# Editing an antibody Fv against a CAP domain-containing protein

The target is a CAP domain-containing protein from Myxococcota.

Target sequence: MRSYALITAAALFSLSSTACGSDSDDGAESSGGAVSTSASALCVDLINKHRASIMLPPYQRWEDAEVCSSEQAEADAASGSPHGAFSQCGESAQNECPGWAGKPEEMIEGCLQMMWDEGPGEDFSKHGHFINMSSTEYTMAACGFFETDDGQVWSIQNFK

Starting design, numbered sequentially along each chain: VH: EVQLVESGGGLVKPGGSLRLSCAASGFTFSKYYMHWVRQTPEKRLEWVATIDGKGDYTYFPDSVKGRFTISRDNAKNSLYLQMNSLRAEDTAVYYCARAGELYGVPLPGVMAVWGQGTTVTVSS VL: DIVMTQTPLSLSVTPGQPASISCKSSQRLGPNPSSTFLNWYLQKPGQSPQLLIYYVSNRFSGVPDRFSGSGSGTDFTLKISRVEAEDVGVYYCMQGQDGTITFGGGTKVEIK

Computed backbone of the complex, before any changes:
Amino acid sequence: MRSYALITAAALFSLSSTACGSDSDDGAESSGGAVSTSASALCVDLINKHRASIMLPPYQRWEDAEVCSSEQAEADAASGSPHGAFSQCGESAQNECPGWAGKPEEMIEGCLQMMWDEGPGEDFSKHGHFINMSSTEYTMAACGFFETDDGQVWSIQNFK
Amino acid sequence: EVQLVESGGGLVKPGGSLRLSCAASGFTFSKYYMHWVRQTPEKRLEWVATIDGKGDYTYFPDSVKGRFTISRDNAKNSLYLQMNSLRAEDTAVYYCARAGELYGVPLPGVMAVWGQGTTVTVSS
Amino acid sequence: DIVMTQTPLSLSVTPGQPASISCKSSQRLGPNPSSTFLNWYLQKPGQSPQLLIYYVSNRFSGVPDRFSGSGSGTDFTLKISRVEAEDVGVYYCMQGQDGTITFGGGTKVEIK
């Protein structure tokens, strides 16, 4: 049974706004750590903050898929097609933030908030991001990031 | 037909213990979060405990944390509330409640189905 | 804990007329209504509570469309567009933010 293609049709385009800014609320930076590792951890932590707000258990951070998820973000940025590289990292479902302004750690909070604000509902085109973030079928999440030459960020959230 | 039936209520002295049960039928029990909610004599509703479908995560308000334990036996379709160190303010009708879902998406804190309640009286 | 304050404490309504019940939280609930974990329940005389509205404005299955919920931040409202005799009982709001659940004190609705 394939669940990932139908979920990716859920209007992930709604995250293409380049004017969407959010206040940066960074904790203490780890000196010497990789930027993608820091943003990937923050992304999973933010997803789990949303999940905790409605009594859902946390997703485990799926570190093994983070590089692959970043490669998906790069491929999708190059093609201009969100979810174009879907299913290549072993994921069952995917959310995507296509072409956001700011740095990875800055844009991801706002993007995940827009996804969460879809709320519950049956129509995957309207609620698919929330459904993936609030699932009890998945146990792991991996976040990847790619920054384009013109300073936009594409981010992939993979679930399994 | 979905049903939840509470039992085990009764009269108990302060400091005593009591175990409530909730028998579930008509649905796949292990799929759903379950809750205990009590109604005081003043008709206030108070949340008491929550447990996830597998029984791995439990949640309690501070007023009962450390005194009450929630558990489930998915093979028997049964939910339990162990109440220890009971106080007069624990006097209430105790309901079990099942979480809701929407088209396969669980809604853990949406208490969609309620039992009929069992009465606990804590009095000297 | 987040305190949920309901007003009025009781309400007498002429049949067929609207009713409105307010629920105010001691802290902001969610940034947006679509993701705010706020529910409404009705307890009819002699019965267990029953779910009416979940996530601020979504009617539960079988709930008549004369019931509607709205609000955001700290202020939430349940409206009954035309009160009927079967709507008599006590209405409770409930929030579930951040792993704790609290109910409002209740609003008794009667027919006059």
């Amino acid at each position: 049974m394939r669940s990932y293609a139908l979920i990716t049709a859920a209007a992930l385009f709604s995250l293409s706004s380049t004017a969407c800014g959010s206040d940066s609320d960074d904790g203490a930076e780890s000196s010497g750590g990789a930027v993608s590792t820091s943003a990937s951890a923050l992304c999973v932590d933010l997803i789990n903050k949303h999940r905790a707000s409605i009594m859902l258990p946390p997703y485990q951070r799926w570190e093994d898929a983070e590089v692959c998820s970043s490669e998906q973000a790069e491929a999708d940025a190059a093609s201009g097609s969100p979810h174009g590289a879907f299913s290549q990292c072993g994921e069952s479902a995917q959310n995507e933030c296509p072409g956001w302004a700011g740095k990875p750690e800055e844009m991801i909070e706002g993007c995940l908030q827009m996804m969460w604000d879809e709320g519950p509902g049956e129509d995957f085109s309207k609620h698919g991001h929330f459904i993936n973030m609030s699932s009890t079928e998945y146990t792991m999440a991996a976040c990847g990031f790619f920054e384009t030459d013109d300073g936009q960020v594409w981010s992939i959230q993979n679930f399994k | 037909e979905v049903q939840l039936v509470e039992s085990g209520g009764g009269l108990v002295k302060p400091g005593g213990s009591l175990r409530l049960s909730c028998a579930a039928s008509g649905f796949t029990f292990s799929k759903y979060y379950m809750h205990w909610v009590r109604q005081t004599p003043e008709k206030r509703l108070e949340w008491v405990a929550t447990i996830d479908g597998k029984g791995d995560y439990t949640y309690f308000p501070d007023s009962v944390k450390g005194r009450f334990t929630i558990s489930r036996d998915n093979a028997k379709n049964s939910l339990y509330l162990q109440m220890n160190s009971l106080r007069a303010e624990d006097t209430a009708v105790y309901y079990c409640a099942r979480a809701g879902e929407l088209y396969g998406v669980p809604l853990p804190g949406v208490m969609a189905v309620w039992g009929q309640g069992t009465t606990v009286t804590v009095s000297s | 804990d987040i305190v949920m304050t309901q007003t009025p404490l009781s309400l007498s309504v002429t049949p067929g007329q609207p009713a409105s019940i307010s629920c105010k939280s001691s802290q902001r609930l969610g940034p947006n209504p679509s993701s705010t974990f706020l529910n409404w329940y009705l307890q009819k005389p002699g019965q267990s509570p029953q779910l009416l509205i979940y996530y601020v404005s979504n009617r539960f299955s079988g709930v008549p469309d004369r019931f509607s919920g709205s609000g955001s931040g700290t202020d939430f409202t349940l409206k009954i567009s035309r009160v009927e005799a079967e709507d008599v009982g006590v209405y409770y709001c409930m929030q579930g933010q951040d792993g704790t659940i609290t109910f409002g004190g209740g609003t008794k609705v009667e027919i006059k």

All structures and binding effects described here are predicted by computation, not measured.

## Variant 1

Problem: VH tyrosine 33 to isoleucine is paired with VH threonine 50 to tryptophan. Both original residues touch target Met55, and the tyrosine also hydrogen-bonds to its backbone. How does the pair fare?

Solution: It ranks far worse, and the start remains the working design. No reliable pose emerges. Tryptophan may crowd target Met55, but either edit could be responsible.

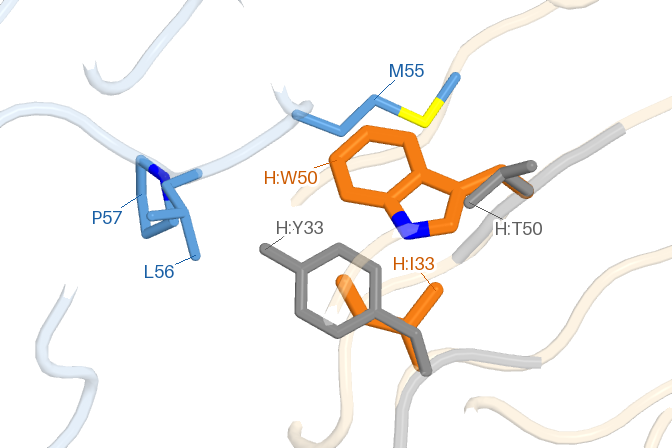
VH tyrosine 33 to isoleucine and threonine 50 to tryptophan are overlaid on the earlier pose, with old side chains gray, new ones orange, and target Met55, Leu56 and Pro57 blue. These views use one predicted model apiece and draw its polar contacts as dashes; the discussion ignores those that don't recur across predictions.

## Variant 2

Problem: The edits are VH tyrosine 33 to phenylalanine and VL isoleucine 101 to leucine. Both original side chains rest against target Met55. What follows?

Solution: The ranking hardly moves, and neither edit is kept. VH Phe33 touches target Leu56 instead, while VL Leu101 still meets target Met55. The tyrosine's hydrogen bond disappears, as does a backbone bond between VL Asp98 and target Ser53. Similar hydrophobic shapes seem tolerated here.

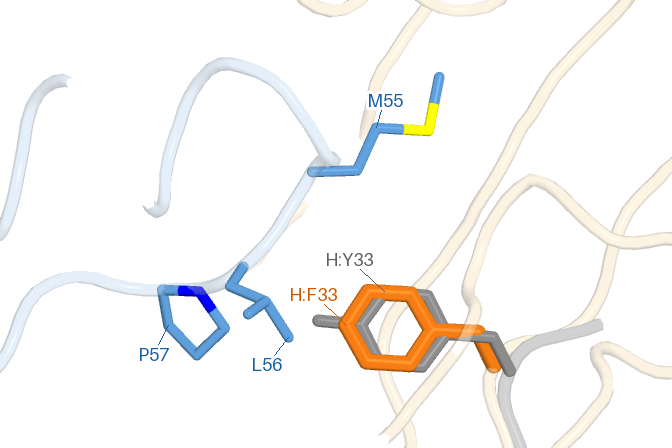
VH tyrosine 33 to phenylalanine is shown beside target Met55, Leu56 and Pro57.

## Variant 3

Problem: VH tyrosine 33 to phenylalanine removes the hydroxyl that bonds to the backbone of target Met55. What does this edit do alone?

Solution: The variant ranks about level with the working design, so tyrosine stays. VH Phe33 lies against target Met55 and Leu56, suggesting that ring packing can suffice without the hydrogen bond.

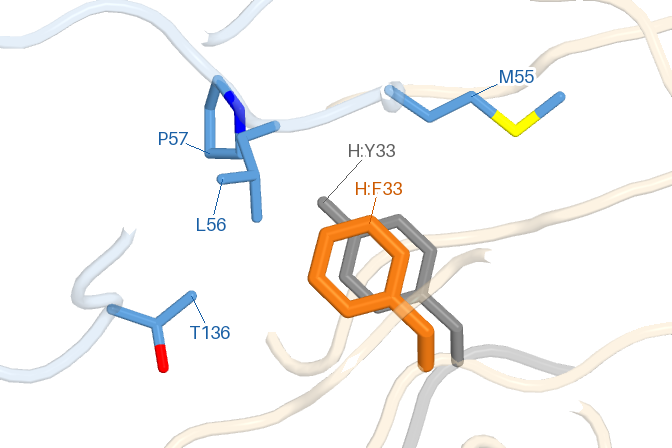
VH tyrosine 33 to phenylalanine appears with target Met55, Leu56, Pro57 and Thr136.

## Variant 4

Problem: VH threonine 50 to tyrosine accompanies VH tyrosine 103 to asparagine. The original residues contact target Met55 and Glu122, respectively. What is the effect?

Solution: By the model, this variant is less likely to bind, and it is set aside. Its pose is uncertain. Crowding near target Met55 and lost packing against target Glu122 are both plausible causes.

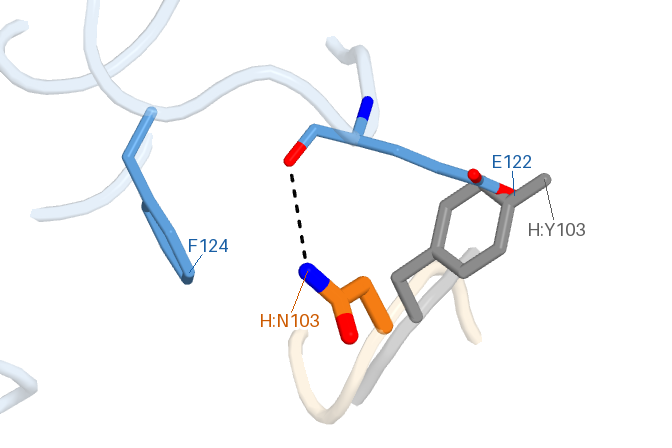
VH tyrosine 103 to asparagine is drawn near target Glu122 and Phe124.

## Variant 5

Problem: VL glycine 96 to leucine adds a side chain in CDR-L3, where glycine only grazes target Ser53. How does it compare?

Solution: It ranks better and becomes the working design. VL Leu96 nestles against target Ile54 and Met55, probably burying more of this hydrophobic patch. Elsewhere, VL Pro31 meets target Gln113 and VL Gly99 gains a backbone hydrogen bond with target Ser53, while VH Pro108 eases away from target Leu56.

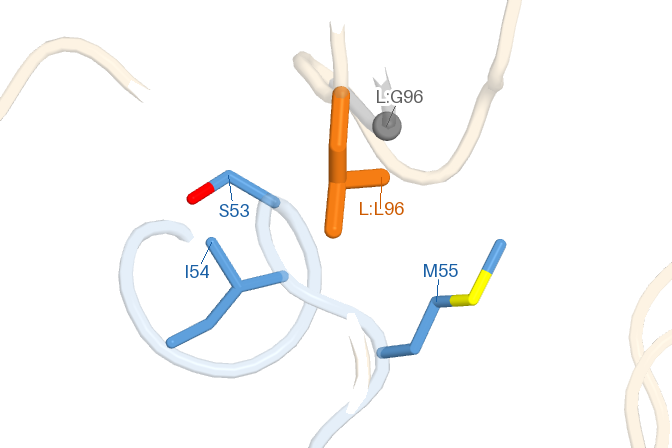
VL glycine 96 to leucine is shown with target Ser53, Ile54 and Met55.

## Variant 6

Problem: VL asparagine 32 to tyrosine replaces a CDR-L1 residue that touches and hydrogen-bonds to target Asp117. What happens?

Solution: Predicted binding is essentially unchanged, and asparagine stays. VL Tyr32 keeps the contact without the hydrogen bond. VH Pro106 gains contact with target Leu56 while VL Pro31 loses target Gln113, so the changes may offset one another.

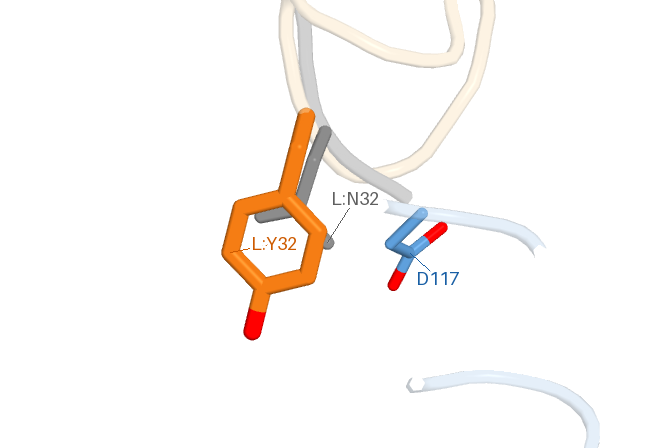
VL asparagine 32 to tyrosine appears beside target Asp117.

## Variant 7

Problem: VH alanine 99 to glycine and VH glycine 104 to asparagine alter CDR-H3 residues with no consistent target contact. Where does this variant rank?

Solution: It ranks about the same, and both edits are dropped. VH Asn104 touches and hydrogen-bonds to target Glu137. That bond may merely replace bonds to water, though the paired edits obscure its effect.

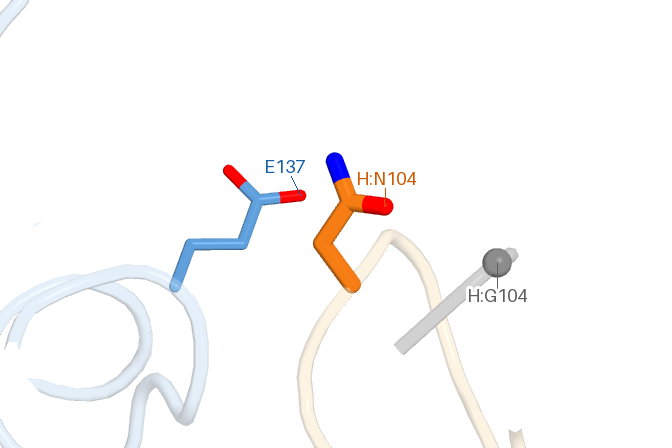
VH glycine 104 to asparagine is shown near target Glu137, with the old binder overlaid on the new pose.

## Variant 8

Problem: VL proline 31 to arginine places a positive charge where proline touches target Gln113. What does the model expect?

Solution: Binding is about as likely as before, so proline remains. VL Arg31 keeps that contact and forms a salt bridge with target Asp117, and VL Phe37 reaches target Pro120. The cost of desolvating and ordering arginine may cancel these gains.

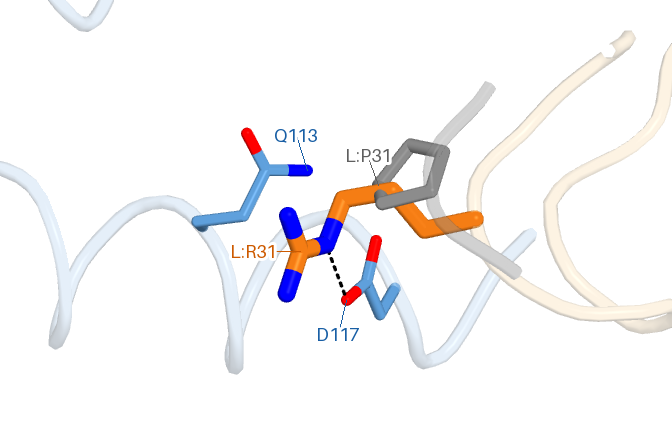
VL proline 31 to arginine is drawn with target Gln113 and Asp117.

## Variant 9

Problem: VH proline 108 to leucine comes with VL serine 35 to tyrosine. The proline brushes target Ile54 and Leu56, and the serine hydrogen-bonds to target Asp117. What is the result?

Solution: This variant is expected to be a much weaker binder and is discarded. The model cannot place it reliably. Either larger side chain might obstruct the fit, and losing proline could also reshape CDR-H3.

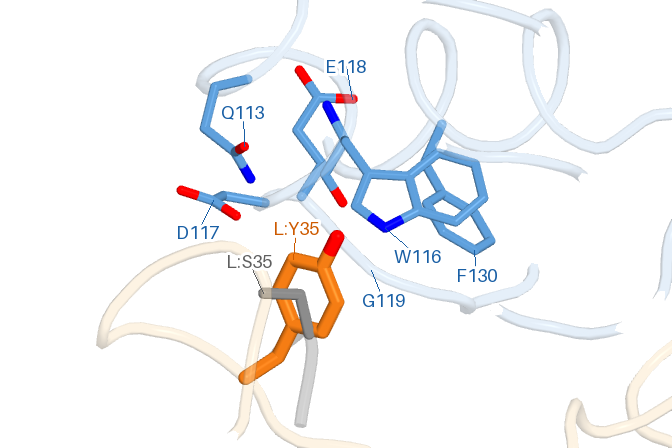
VL serine 35 to tyrosine is overlaid on the earlier pose near target Trp116, Asp117 and Phe130.

## Variant 10

Problem: VH threonine 50 to valine swaps a hydroxyl for a methyl in a CDR-H2 residue touching target Met55. How does it fare?

Solution: It ranks worse, so threonine stays. VH Val50 still touches target Met55, but VL Pro31 loses target Gln113, and VL Asp98 loses its backbone bond with target Ser53. Since valine matches threonine in size, the hydroxyl may matter, which also fits the earlier tryptophan and tyrosine variants that lacked this small polar side chain.

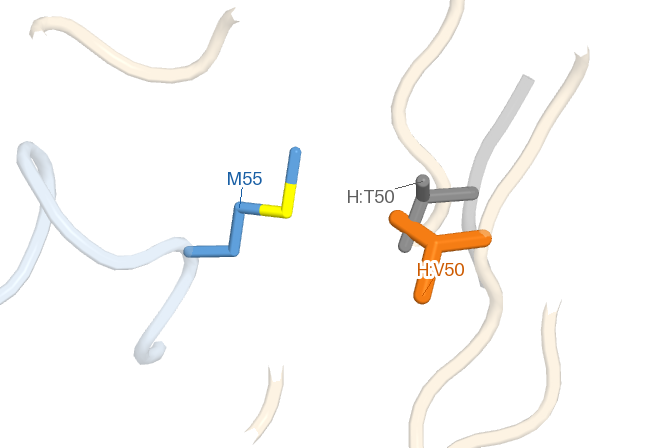
VH threonine 50 to valine appears beside target Met55.

## Variant 11

Problem: VL asparagine 32 to arginine puts a positive residue in place of a hydrogen-bond partner of target Asp117. Does the ranking move?

Solution: It holds roughly steady, and the edit is not kept. VL Arg32 touches target Asp117 without a salt bridge or hydrogen bond. As with tyrosine, simple contact seems sufficient here.

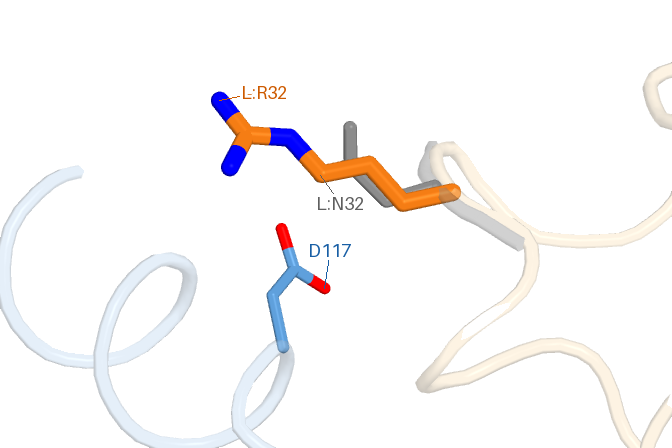
VL asparagine 32 to arginine is shown with target Asp117.

## Variant 12

Problem: VH aspartate 52 to asparagine and VH glycine 53 to glutamine change CDR-H2 neighbors that make no lasting target contact. What follows?

Solution: The model finds this variant more likely to bind, and both edits join the working design. VH Gln53 hydrogen-bonds to target Thr136 and VH Asn52 skims target Pro57, while VL Pro31 loses target Gln113. The new bond or the removal of a negative charge could explain the gain, as neither edit is tested alone.

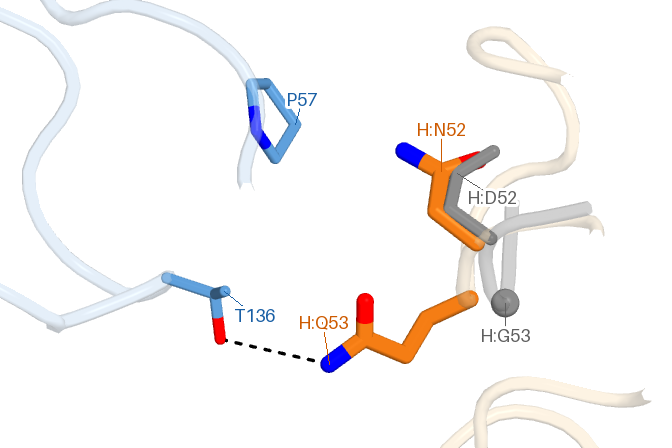
VH aspartate 52 to asparagine and glycine 53 to glutamine are drawn with target Pro57 and Thr136.

## Variant 13

Problem: VL glycine 99 to lysine alters a CDR-L3 residue whose backbone hydrogen-bonds to that of target Ser53. What is the effect?

Solution: Expected binding is much the same, and glycine stays. VL Lys99 gives up the bond and leans against target Ala52, apparently an even trade.

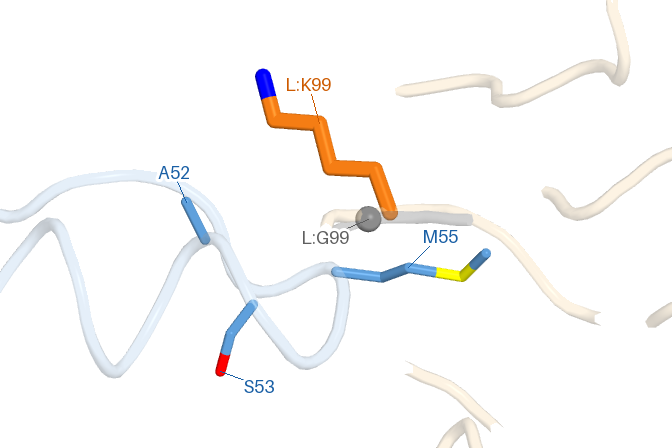
VL glycine 99 to lysine appears with target Ala52, Ser53 and Met55.

## Variant 14

Problem: VL phenylalanine 37 to valine shrinks a CDR-L1 side chain that rests against target Ile54. How does it compare?

Solution: It ranks far better and becomes the working design. VL Val37 makes only faint contact with target Ile54, while VL Pro31 now meets target Gln113 and VL Ser35 meets target Trp116. Removing the ring may let the rest of the loop settle against this target helix.

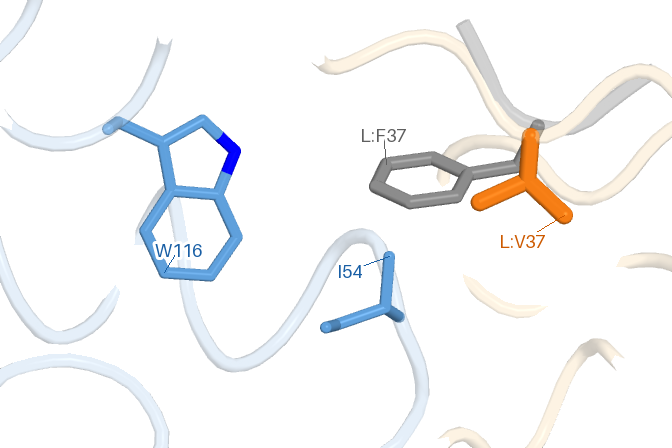
VL phenylalanine 37 to valine is shown near target Ile54 and Trp116.

## What this target wants from a binder

Variant 14 is the best design overall and ranks far better than the start. It carries VH Asn52, VH Gln53, VL Val37 and VL Leu96.

Final design: VH: EVQLVESGGGLVKPGGSLRLSCAASGFTFSKYYMHWVRQTPEKRLEWVATINQKGDYTYFPDSVKGRFTISRDNAKNSLYLQMNSLRAEDTAVYYCARAGELYGVPLPGVMAVWGQGTTVTVSS VL: DIVMTQTPLSLSVTPGQPASISCKSSQRLGPNPSSTVLNWYLQKPGQSPQLLIYYVSNRFSGVPDRFSGSGSGTDFTLKISRVEAEDVGVYYCMQLQDGTITFGGGTKVEIK

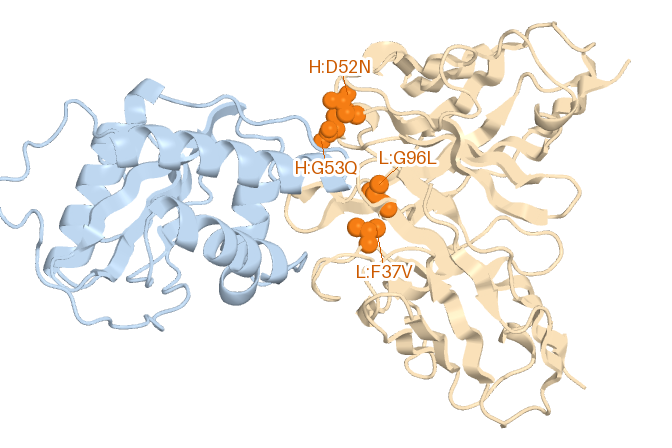
The final complex shows the target in pale blue, the binder in pale orange, and side chains that differ from the start as orange spheres.

The predictions favor a hydrophobic enclosure around target Met55, built from VH Tyr33, Trp47, Thr50, Tyr59 and Pro108 with VL Leu96 and Ile101. They prefer leucine to glycine at VL 96 and small, polar threonine at VH 50, while either tyrosine or phenylalanine serves at VH 33.

Around this center, VH Leu102, VH Leu107 and VL Tyr55 cover target Pro120, though none is varied here. CDR-L1 hydrogen-bonds to target Asp117, with compact valine favored at VL 37 and several side chains tolerated at VL 32. Neutral amides at VH 52 and 53 are favored as a pair.

The predictions argue against valine at VH 50 and, less certainly because the edits come in pairs, against added bulk at VH 50, VH 108 or VL 35 and loss of the ring at VH 33 or 103. An extra hydrogen bond or salt bridge does not by itself ensure stronger predicted binding.